A glutamine on one helix of the target, a DinB family protein from Gemmatimonadota, lay where two loops of a nanobody converged. Around it stretched a site of helices and loops, rich in charged side chains and dotted with nonpolar ones. Every structure and binding effect described here was predicted, and none was measured.

The target: MPTATPRAERRWRAAVDEHQAALAAYLEAAERLPDEAWTRPWAPGKWTPAVITEHLAMTYRALVQEVRGGPGMKLKLTPLRRGLLKLLLLPHMLFHRTFPRGALAPREVRPESDGLPREQALAELRVLGEEFEREVERARAGGRRHVTHPYFGSIDLARGMRFAAVHIEHHTRQIASLR

The starting nanobody, numbered sequentially along its chain: EVQLQASGGGLVQAGGSLRLSCAASGRTLRYYTMAWFRQAPGKEREFVTAIAGVLGYTSYTDSVKGRFTISRDNAKNTVYLEMNSLKPEDTAVYYCATGDRFTSRIGKNPEKYDYWGQGTQVTVSS

Predicted starting complex, target first:
Amino acid sequence: MPTATPRAERRWRAAVDEHQAALAAYLEAAERLPDEAWTRPWAPGKWTPAVITEHLAMTYRALVQEVRGGPGMKLKLTPLRRGLLKLLLLPHMLFHRTFPRGALAPREVRPESDGLPREQALAELRVLGEEFEREVERARAGGRRHVTHPYFGSIDLARGMRFAAVHIEHHTRQIASLR
Amino acid sequence: EVQLQASGGGLVQAGGSLRLSCAASGRTLRYYTMAWFRQAPGKEREFVTAIAGVLGYTSYTDSVKGRFTISRDNAKNTVYLEMNSLKPEDTAVYYCATGDRFTSRIGKNPEKYDYWGQGTQVTVSS
Repeated sequence: MPTATPRAERRWRAAVDEHQAALAAYLEAAERLPDEAWTRPWAPGKWTPAVITEHLAMTYRALVQEVRGGPGMKLKLTPLRRGLLKLLLLPHMLFHRTFPRGALAPREVRPESDGLPREQALAELRVLGEEFEREVERARAGGRRHVTHPYFGSIDLARGMRFAAVHIEHHTRQIASLR
Repeated sequence: EVQLQASGGGLVQAGGSLRLSCAASGRTLRYYTMAWFRQAPGKEREFVTAIAGVLGYTSYTDSVKGRFTISRDNAKNTVYLEMNSLKPEDTAVYYCATGDRFTSRIGKNPEKYDYWGQGTQVTVSS
């Protein structure tokens, strides 16, 4: 198998840097919330920071399982619809750094109830974010090139990493509204 | 496919100890809630204990707290239940279970779990 080109390496490094910055910003925003905000919905009918943090942790667990050789998340939608979303919606999200409103999280990463107390939740998330980056880097070095997204299907690791950053940034904006 | 294999049950006298094992295939236990339930004859399946999250959060039903310990060996993809100071009322078929959700939350309702092992019989005699 050919090794990554210098351009591909730079693209990968940039995506990793974006993810590291996004996770750090989320953790800082969550730690700075007033204690009472941890369990207050960020808007009527929406999740609390506790639930959002659990959702992010669940997403890391799913991705790390897959890159360690386990199953990916179950695919949703028809192959045609996944292909259309990957070709049209994904580039829009990555370029504009936006997330569609009202999107329903896949069941495997959808919290059903309360999250954890703040200290526990953020400790889980920090460990998982570090584990995610380490495990993806190891899998990439071992030849892995793609990861599974339930709505986009197979996407390359650099776009997957960038998507993770955009996803976290989206949730950072949600909880930041509670400061 | 997710498969759970519970083992380690047996007959023991009151005050004795047993260690149950639940080996998993088809997924990495570290990223899921793993629970033990038990069902005595004529009774509903009830929550005993669970472990969740990468940091290993645990919960125990009151009647076993201090006597039972759940633990996890990620290298063997196996969860254990150490049962000490066993009582006749601990007699039941013990089941391990897990769900499709990558949660660190522990649900005590059997409906929160999508996959179940076959069960292993624990019998505690007076």

The binder's CDR1 lay against that glutamine, Q65, and reached the target's E131. CDR2 covered the helix around E124, while CDR3 met E54, R61 and the loop from R107 to E112. Each mutant was made from the best design so far, the incumbent, and compared with it.

Swapping R to S at position 30 left a weaker predicted binder. In CDR1, R30 had formed a salt bridge with the target's E131. Serine is short and uncharged, so losing that bridge was a likely cause, though the mutant could not be placed reliably on the target.

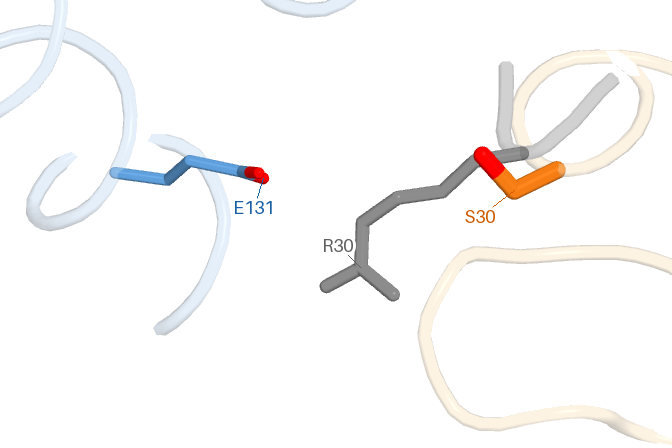
R to S at position 30 beside the target's E131, with the old side chain gray, the new one orange and target residues blue. The close-ups each come from a single predicted structure, whose polar contacts are dashed; some don't hold up in repeat predictions, and the text doesn't count them.

With T to S at position 28 and L to N at position 55, the modelled complex seemed far more loosely bound. T28 had hydrogen-bonded through its backbone to the target's Q65, and L55 in CDR2 had rested on A123 and E124. Both swaps removed nonpolar surface, but no dependable pose emerged, and the blame could not be divided.

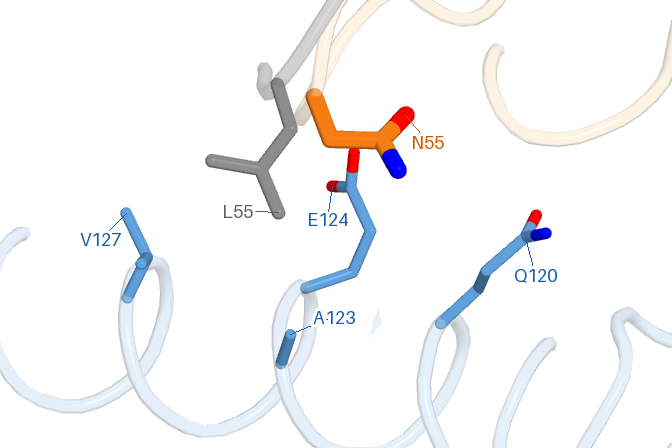
L to N at position 55, laid onto the earlier pose, near the target's A123, E124 and V127.

As a result of Y to M at position 31 and F to L at position 102, much predicted affinity was lost. Y31 had covered the target's R61, V64, Q65 and R68 and hydrogen-bonded to E131, while F102 in CDR3 had sat among M58, R61, A62, Q65 and E108. Removing both rings probably stripped the centre of the interface, although the new arrangement was uncertain.

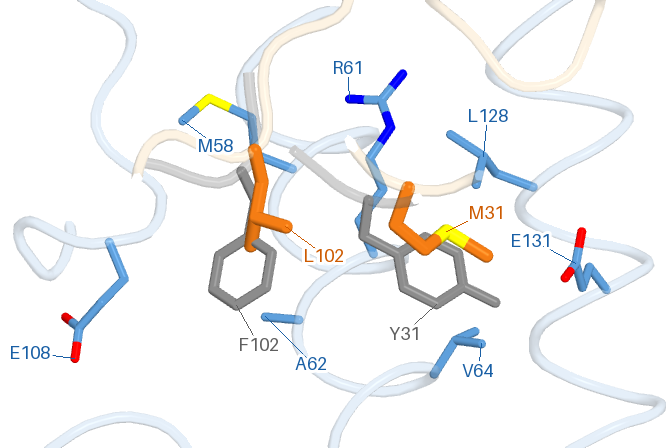
Y to M at position 31 and F to L at position 102, among the target's M58, R61, V64 and E131.

Predicted binding with T to A at position 33 and I to L at position 106 improved, and this mutant became the incumbent. Neither position, in CDR1 and CDR3 respectively, touched the target steadily before or after. The binder's S104 gained a hydrogen bond to the target's R61, perhaps because the loops settled differently, but neither swap could be credited alone.

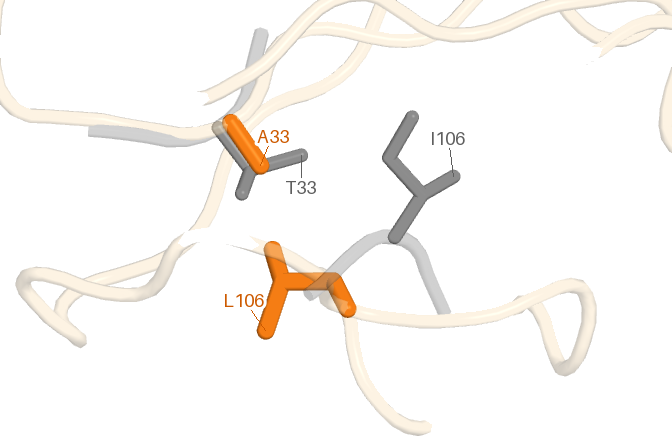
T to A at position 33 and I to L at position 106, with no target residue close enough to draw.

Y to E at position 31 with G to R at position 53: a far worse binder, by prediction. In the incumbent, Y31 had hydrogen-bonded to the target's R68 and E131, and G53 in CDR2 had only grazed R61 and E124. The swaps could have put an acid near E131 and a bulky cation near R61, but without a trustworthy pose such repulsion remained conjecture.

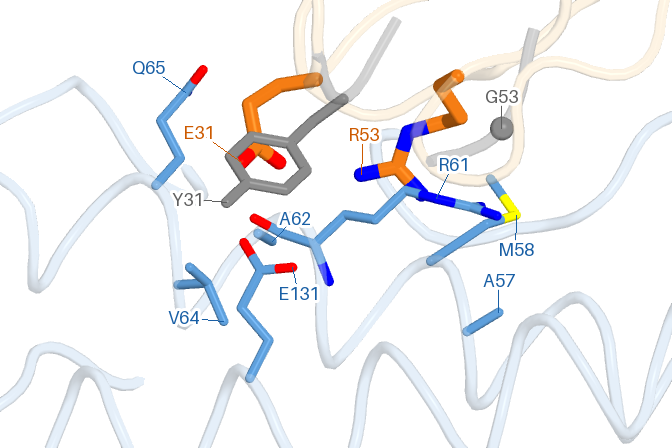
Y to E at position 31 and G to R at position 53, laid onto the earlier pose, near the target's R61, Q65 and E131.

The computed affinity of the mutant with Y to L at position 31 and D to S at position 114 came out behind the incumbent's. Leucine still lay against the target's R61, V64 and Q65 but had no hydroxyl for R68 and E131. In CDR3, serine gave up the salt bridge that D114 had made with the target's R107. Either loss could have mattered.

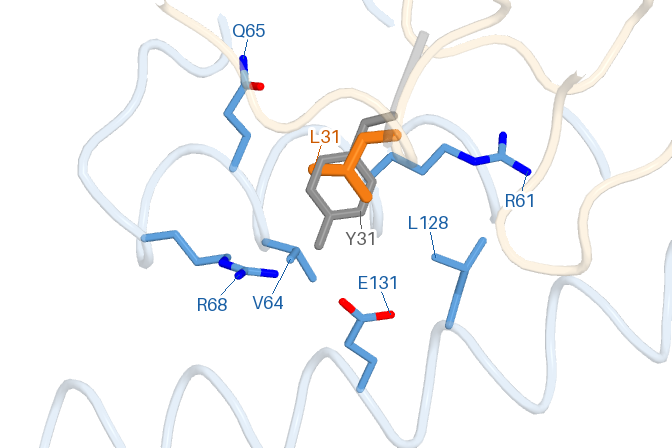
Y to L at position 31 among the target's R61, V64, Q65, R68 and E131.

Swapping D to K at position 114 weakened predicted binding. Lysine made no lasting contact where aspartate had paired with the target's R107, and the binder's T28 no longer nestled against Q65. With this position changed alone, the inference was clearer that an acid suited the spot opposite that arginine.

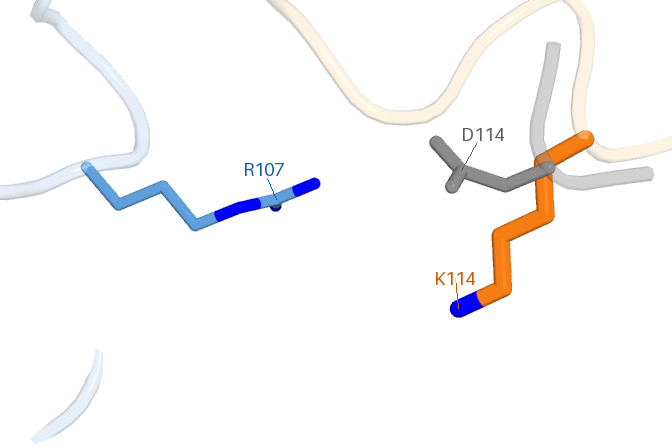
D to K at position 114 beside the target's R107.

With Y to E at position 32, the modelled complex seemed much looser. Y32 in CDR1 had both leaned on the target's Q65 and hydrogen-bonded to it, and glutamate did neither. The binder's T28 and Y31 also lost their packing against Q65, suggesting that the ring had helped seat the whole loop.

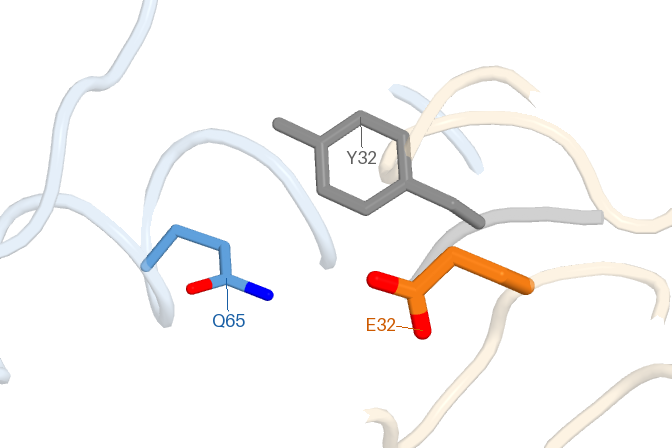
Y to E at position 32 beside the target's Q65.

As a result of T to V at position 103, predicted affinity fell sharply. Valine has nearly threonine's shape, with a methyl in place of the hydroxyl. It touched the target's M58 but could not keep this CDR3 residue's hydrogen bond to E54, and some CDR1 packing on Q65 also vanished. The carboxylate apparently needed a donor here.

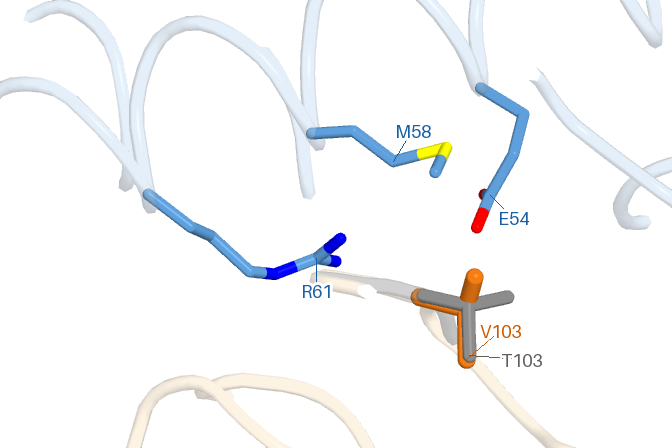
T to V at position 103 near the target's E54, M58 and R61.

Predicted binding with Y to T at position 31 worsened greatly, and the mutant found no convincing pose. Threonine kept a hydroxyl, but probably on too short a stalk to reach the target's R68 and E131 or to cover V64. Tyrosine seemed to supply breadth and polar reach together, as none of its replacements did.

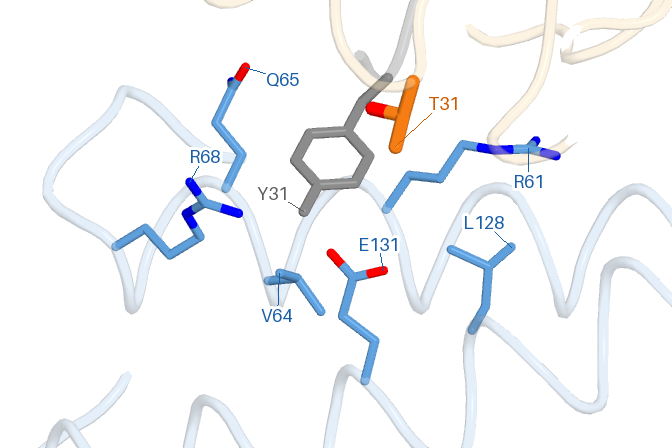
Y to T at position 31, laid onto the earlier pose, near the target's V64, R68 and E131.

L to K at position 55: a much worse predicted binder. In the incumbent, L55 had lain on the target's A123 and V127, its backbone hydrogen-bonded to E124. Although that acid was nearby, the side chain's own surroundings were nonpolar, which plausibly disfavored lysine as well as the earlier asparagine. The mutant's placement was unresolved.

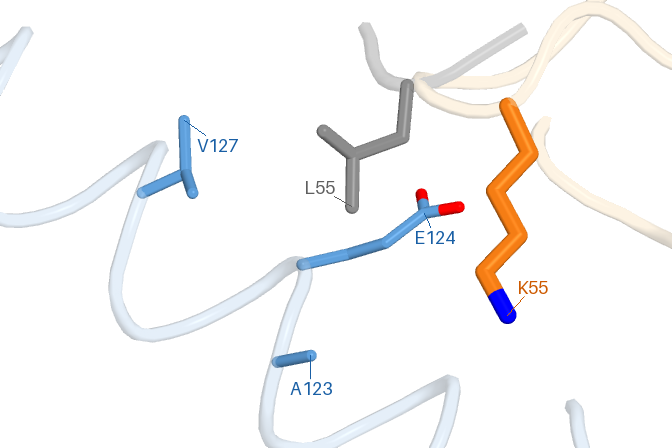
L to K at position 55 near the target's A123, E124 and V127.

The computed affinity of the mutant with T to I at position 28 came out far ahead, and it became the incumbent, retaining A33 and L106. T28 had packed against the target's Q65 alone. I28 extended that contact to R68 and restored the backbone hydrogen bond to Q65, while the binder's Y31 also settled against R68. The larger nonpolar branch probably suited the aliphatic stems of these polar residues, outweighing the loss of the binder's S104 contacts with R61 and L116.

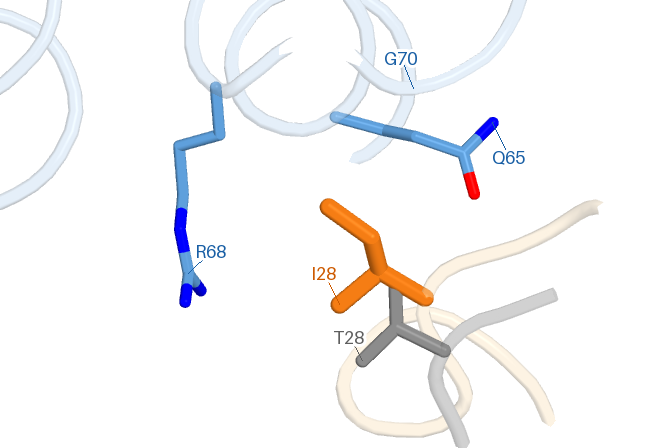
T to I at position 28 near the target's Q65, R68 and G70.

Swapping G to F at position 26 and D to Q at position 114 left a far weaker predicted binder. G26 in CDR1 had brushed the target's P71, and phenylalanine found no steady partner. Glutamine forfeited the salt bridge to R107. The binder's I28 also lost its hydrogen bond and Y31 its hold on R68, so a disturbed CDR1 may have compounded the missing charge.

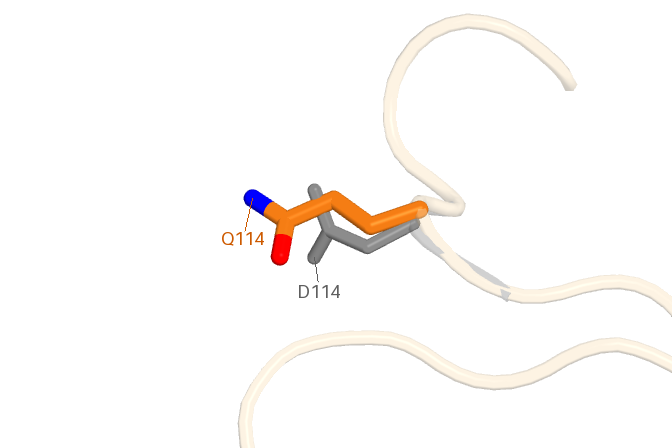
D to Q at position 114, with the old binder laid onto the new pose and no target residue close enough to draw.

With R to L at position 30 and Y to L at position 57, the modelled complex seemed more loosely bound. L30 removed a positive charge near the target's R68 but sacrificed the bridge to E131. In CDR2, Y57 had spanned the target's L116, Q120 and E124, whereas leucine reached only L116. The two costs could not be separated.

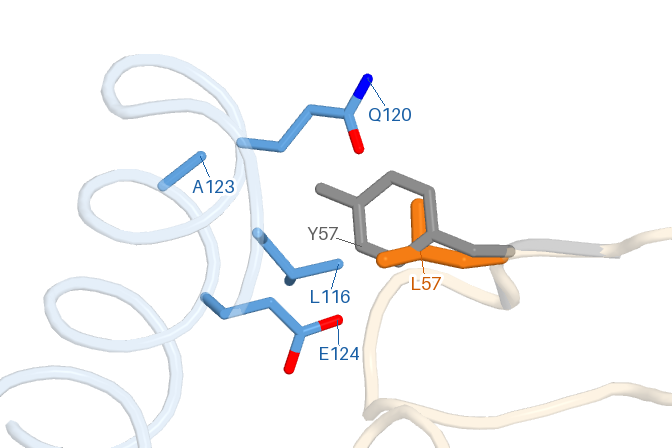
Y to L at position 57 near the target's L116, Q120 and E124.

As a result of R to S at both positions 30 and 101, a great deal of predicted affinity was lost. S30 offered the target's E131 nothing. R101 in CDR3 had bridged to the target's E112 and hydrogen-bonded to the backbone of R107 and R110, while serine merely skimmed M58 and E108. The binder's K112 lost its own bridge to E112 too. Both arginines had sat near like charges, but their bonds apparently more than paid for that.

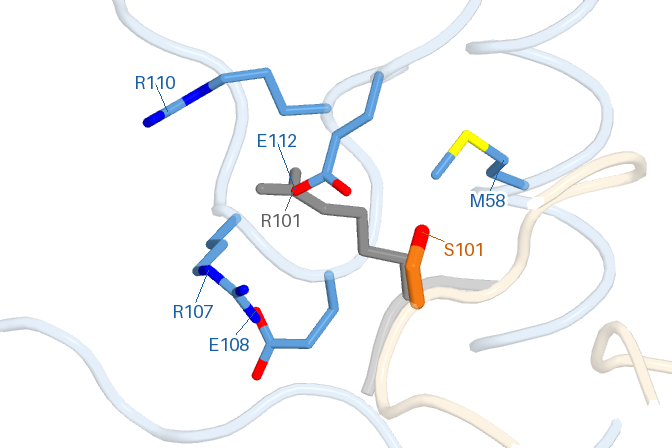
R to S at position 101 near the target's R107, R110 and E112.

Predicted binding with F to W at position 102 worsened markedly. Tryptophan gained a hydrogen bond to the target's Q65 but lost phenylalanine's contact with M58 and its backbone hydrogen bonds to R61 and E108. The binder's I28 and Y31 also loosened on Q65. The larger ring probably could not sit as deeply.

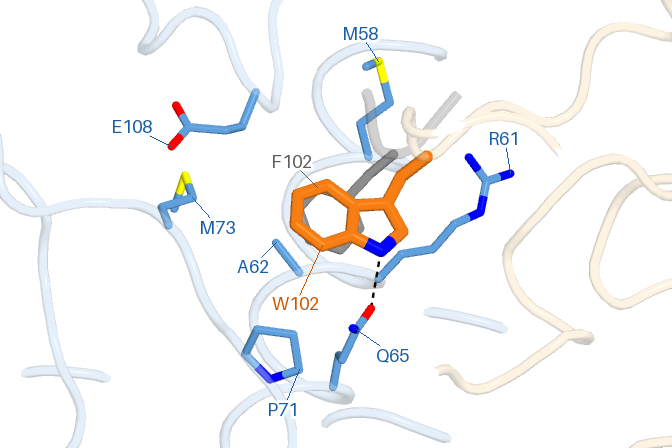
F to W at position 102 among the target's M58, R61, Q65 and E108.

Y to R at position 57 with F to G at position 102: a far worse binder in the prediction, with no credible pose. Arginine replaced the ring over the target's L116, and glycine left nothing to fill the space beside M58 and A62. Neither swap was isolated, but the result agreed with a close fit to phenylalanine at 102.

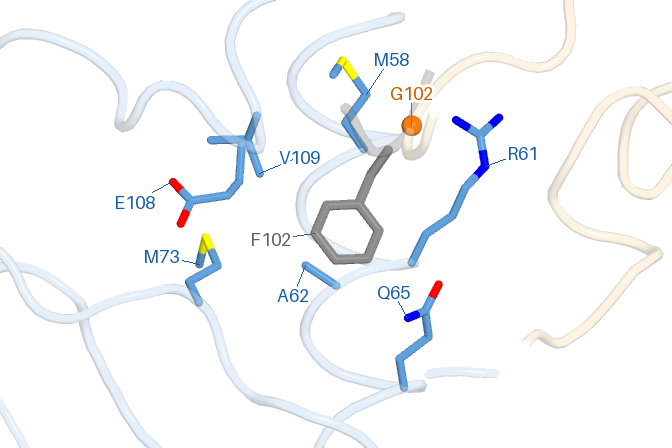
F to G at position 102 among the target's M58, R61, A62 and E108.

The best design overall carried T to I at position 28, T to A at position 33 and I to L at position 106. It was predicted to bind far better than the start, with a confidently modelled interface.

Its sequence: EVQLQASGGGLVQAGGSLRLSCAASGRILRYYAMAWFRQAPGKEREFVTAIAGVLGYTSYTDSVKGRFTISRDNAKNTVYLEMNSLKPEDTAVYYCATGDRFTSRLGKNPEKYDYWGQGTQVTVSS

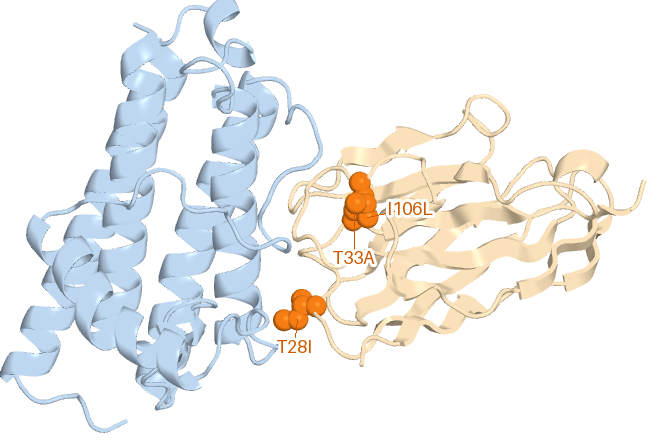
The final complex, target pale blue and binder pale orange, with side chains that differ from the start as orange spheres.

For this target, the predictions favored a well-seated CDR1, with nonpolar isoleucine at 28 and tyrosines at 31 and 32 gathered around the target's Q65 and R68. In CDR3 they favored phenylalanine at 102 and a hydroxyl at 103 for E54, and in CDR2 leucine at 55 over A123. Charges did best facing their opposites, the binder's R30 at E131 and its D114 at R107. Support for the binder's Y57, R101, A33 and L106 came only from paired swaps. The changes to avoid were shrinking the aromatic side chains, enlarging the one at 102, putting a charge on the nonpolar patch at 55, and trading an established hydrogen bond or salt bridge for a little extra packing.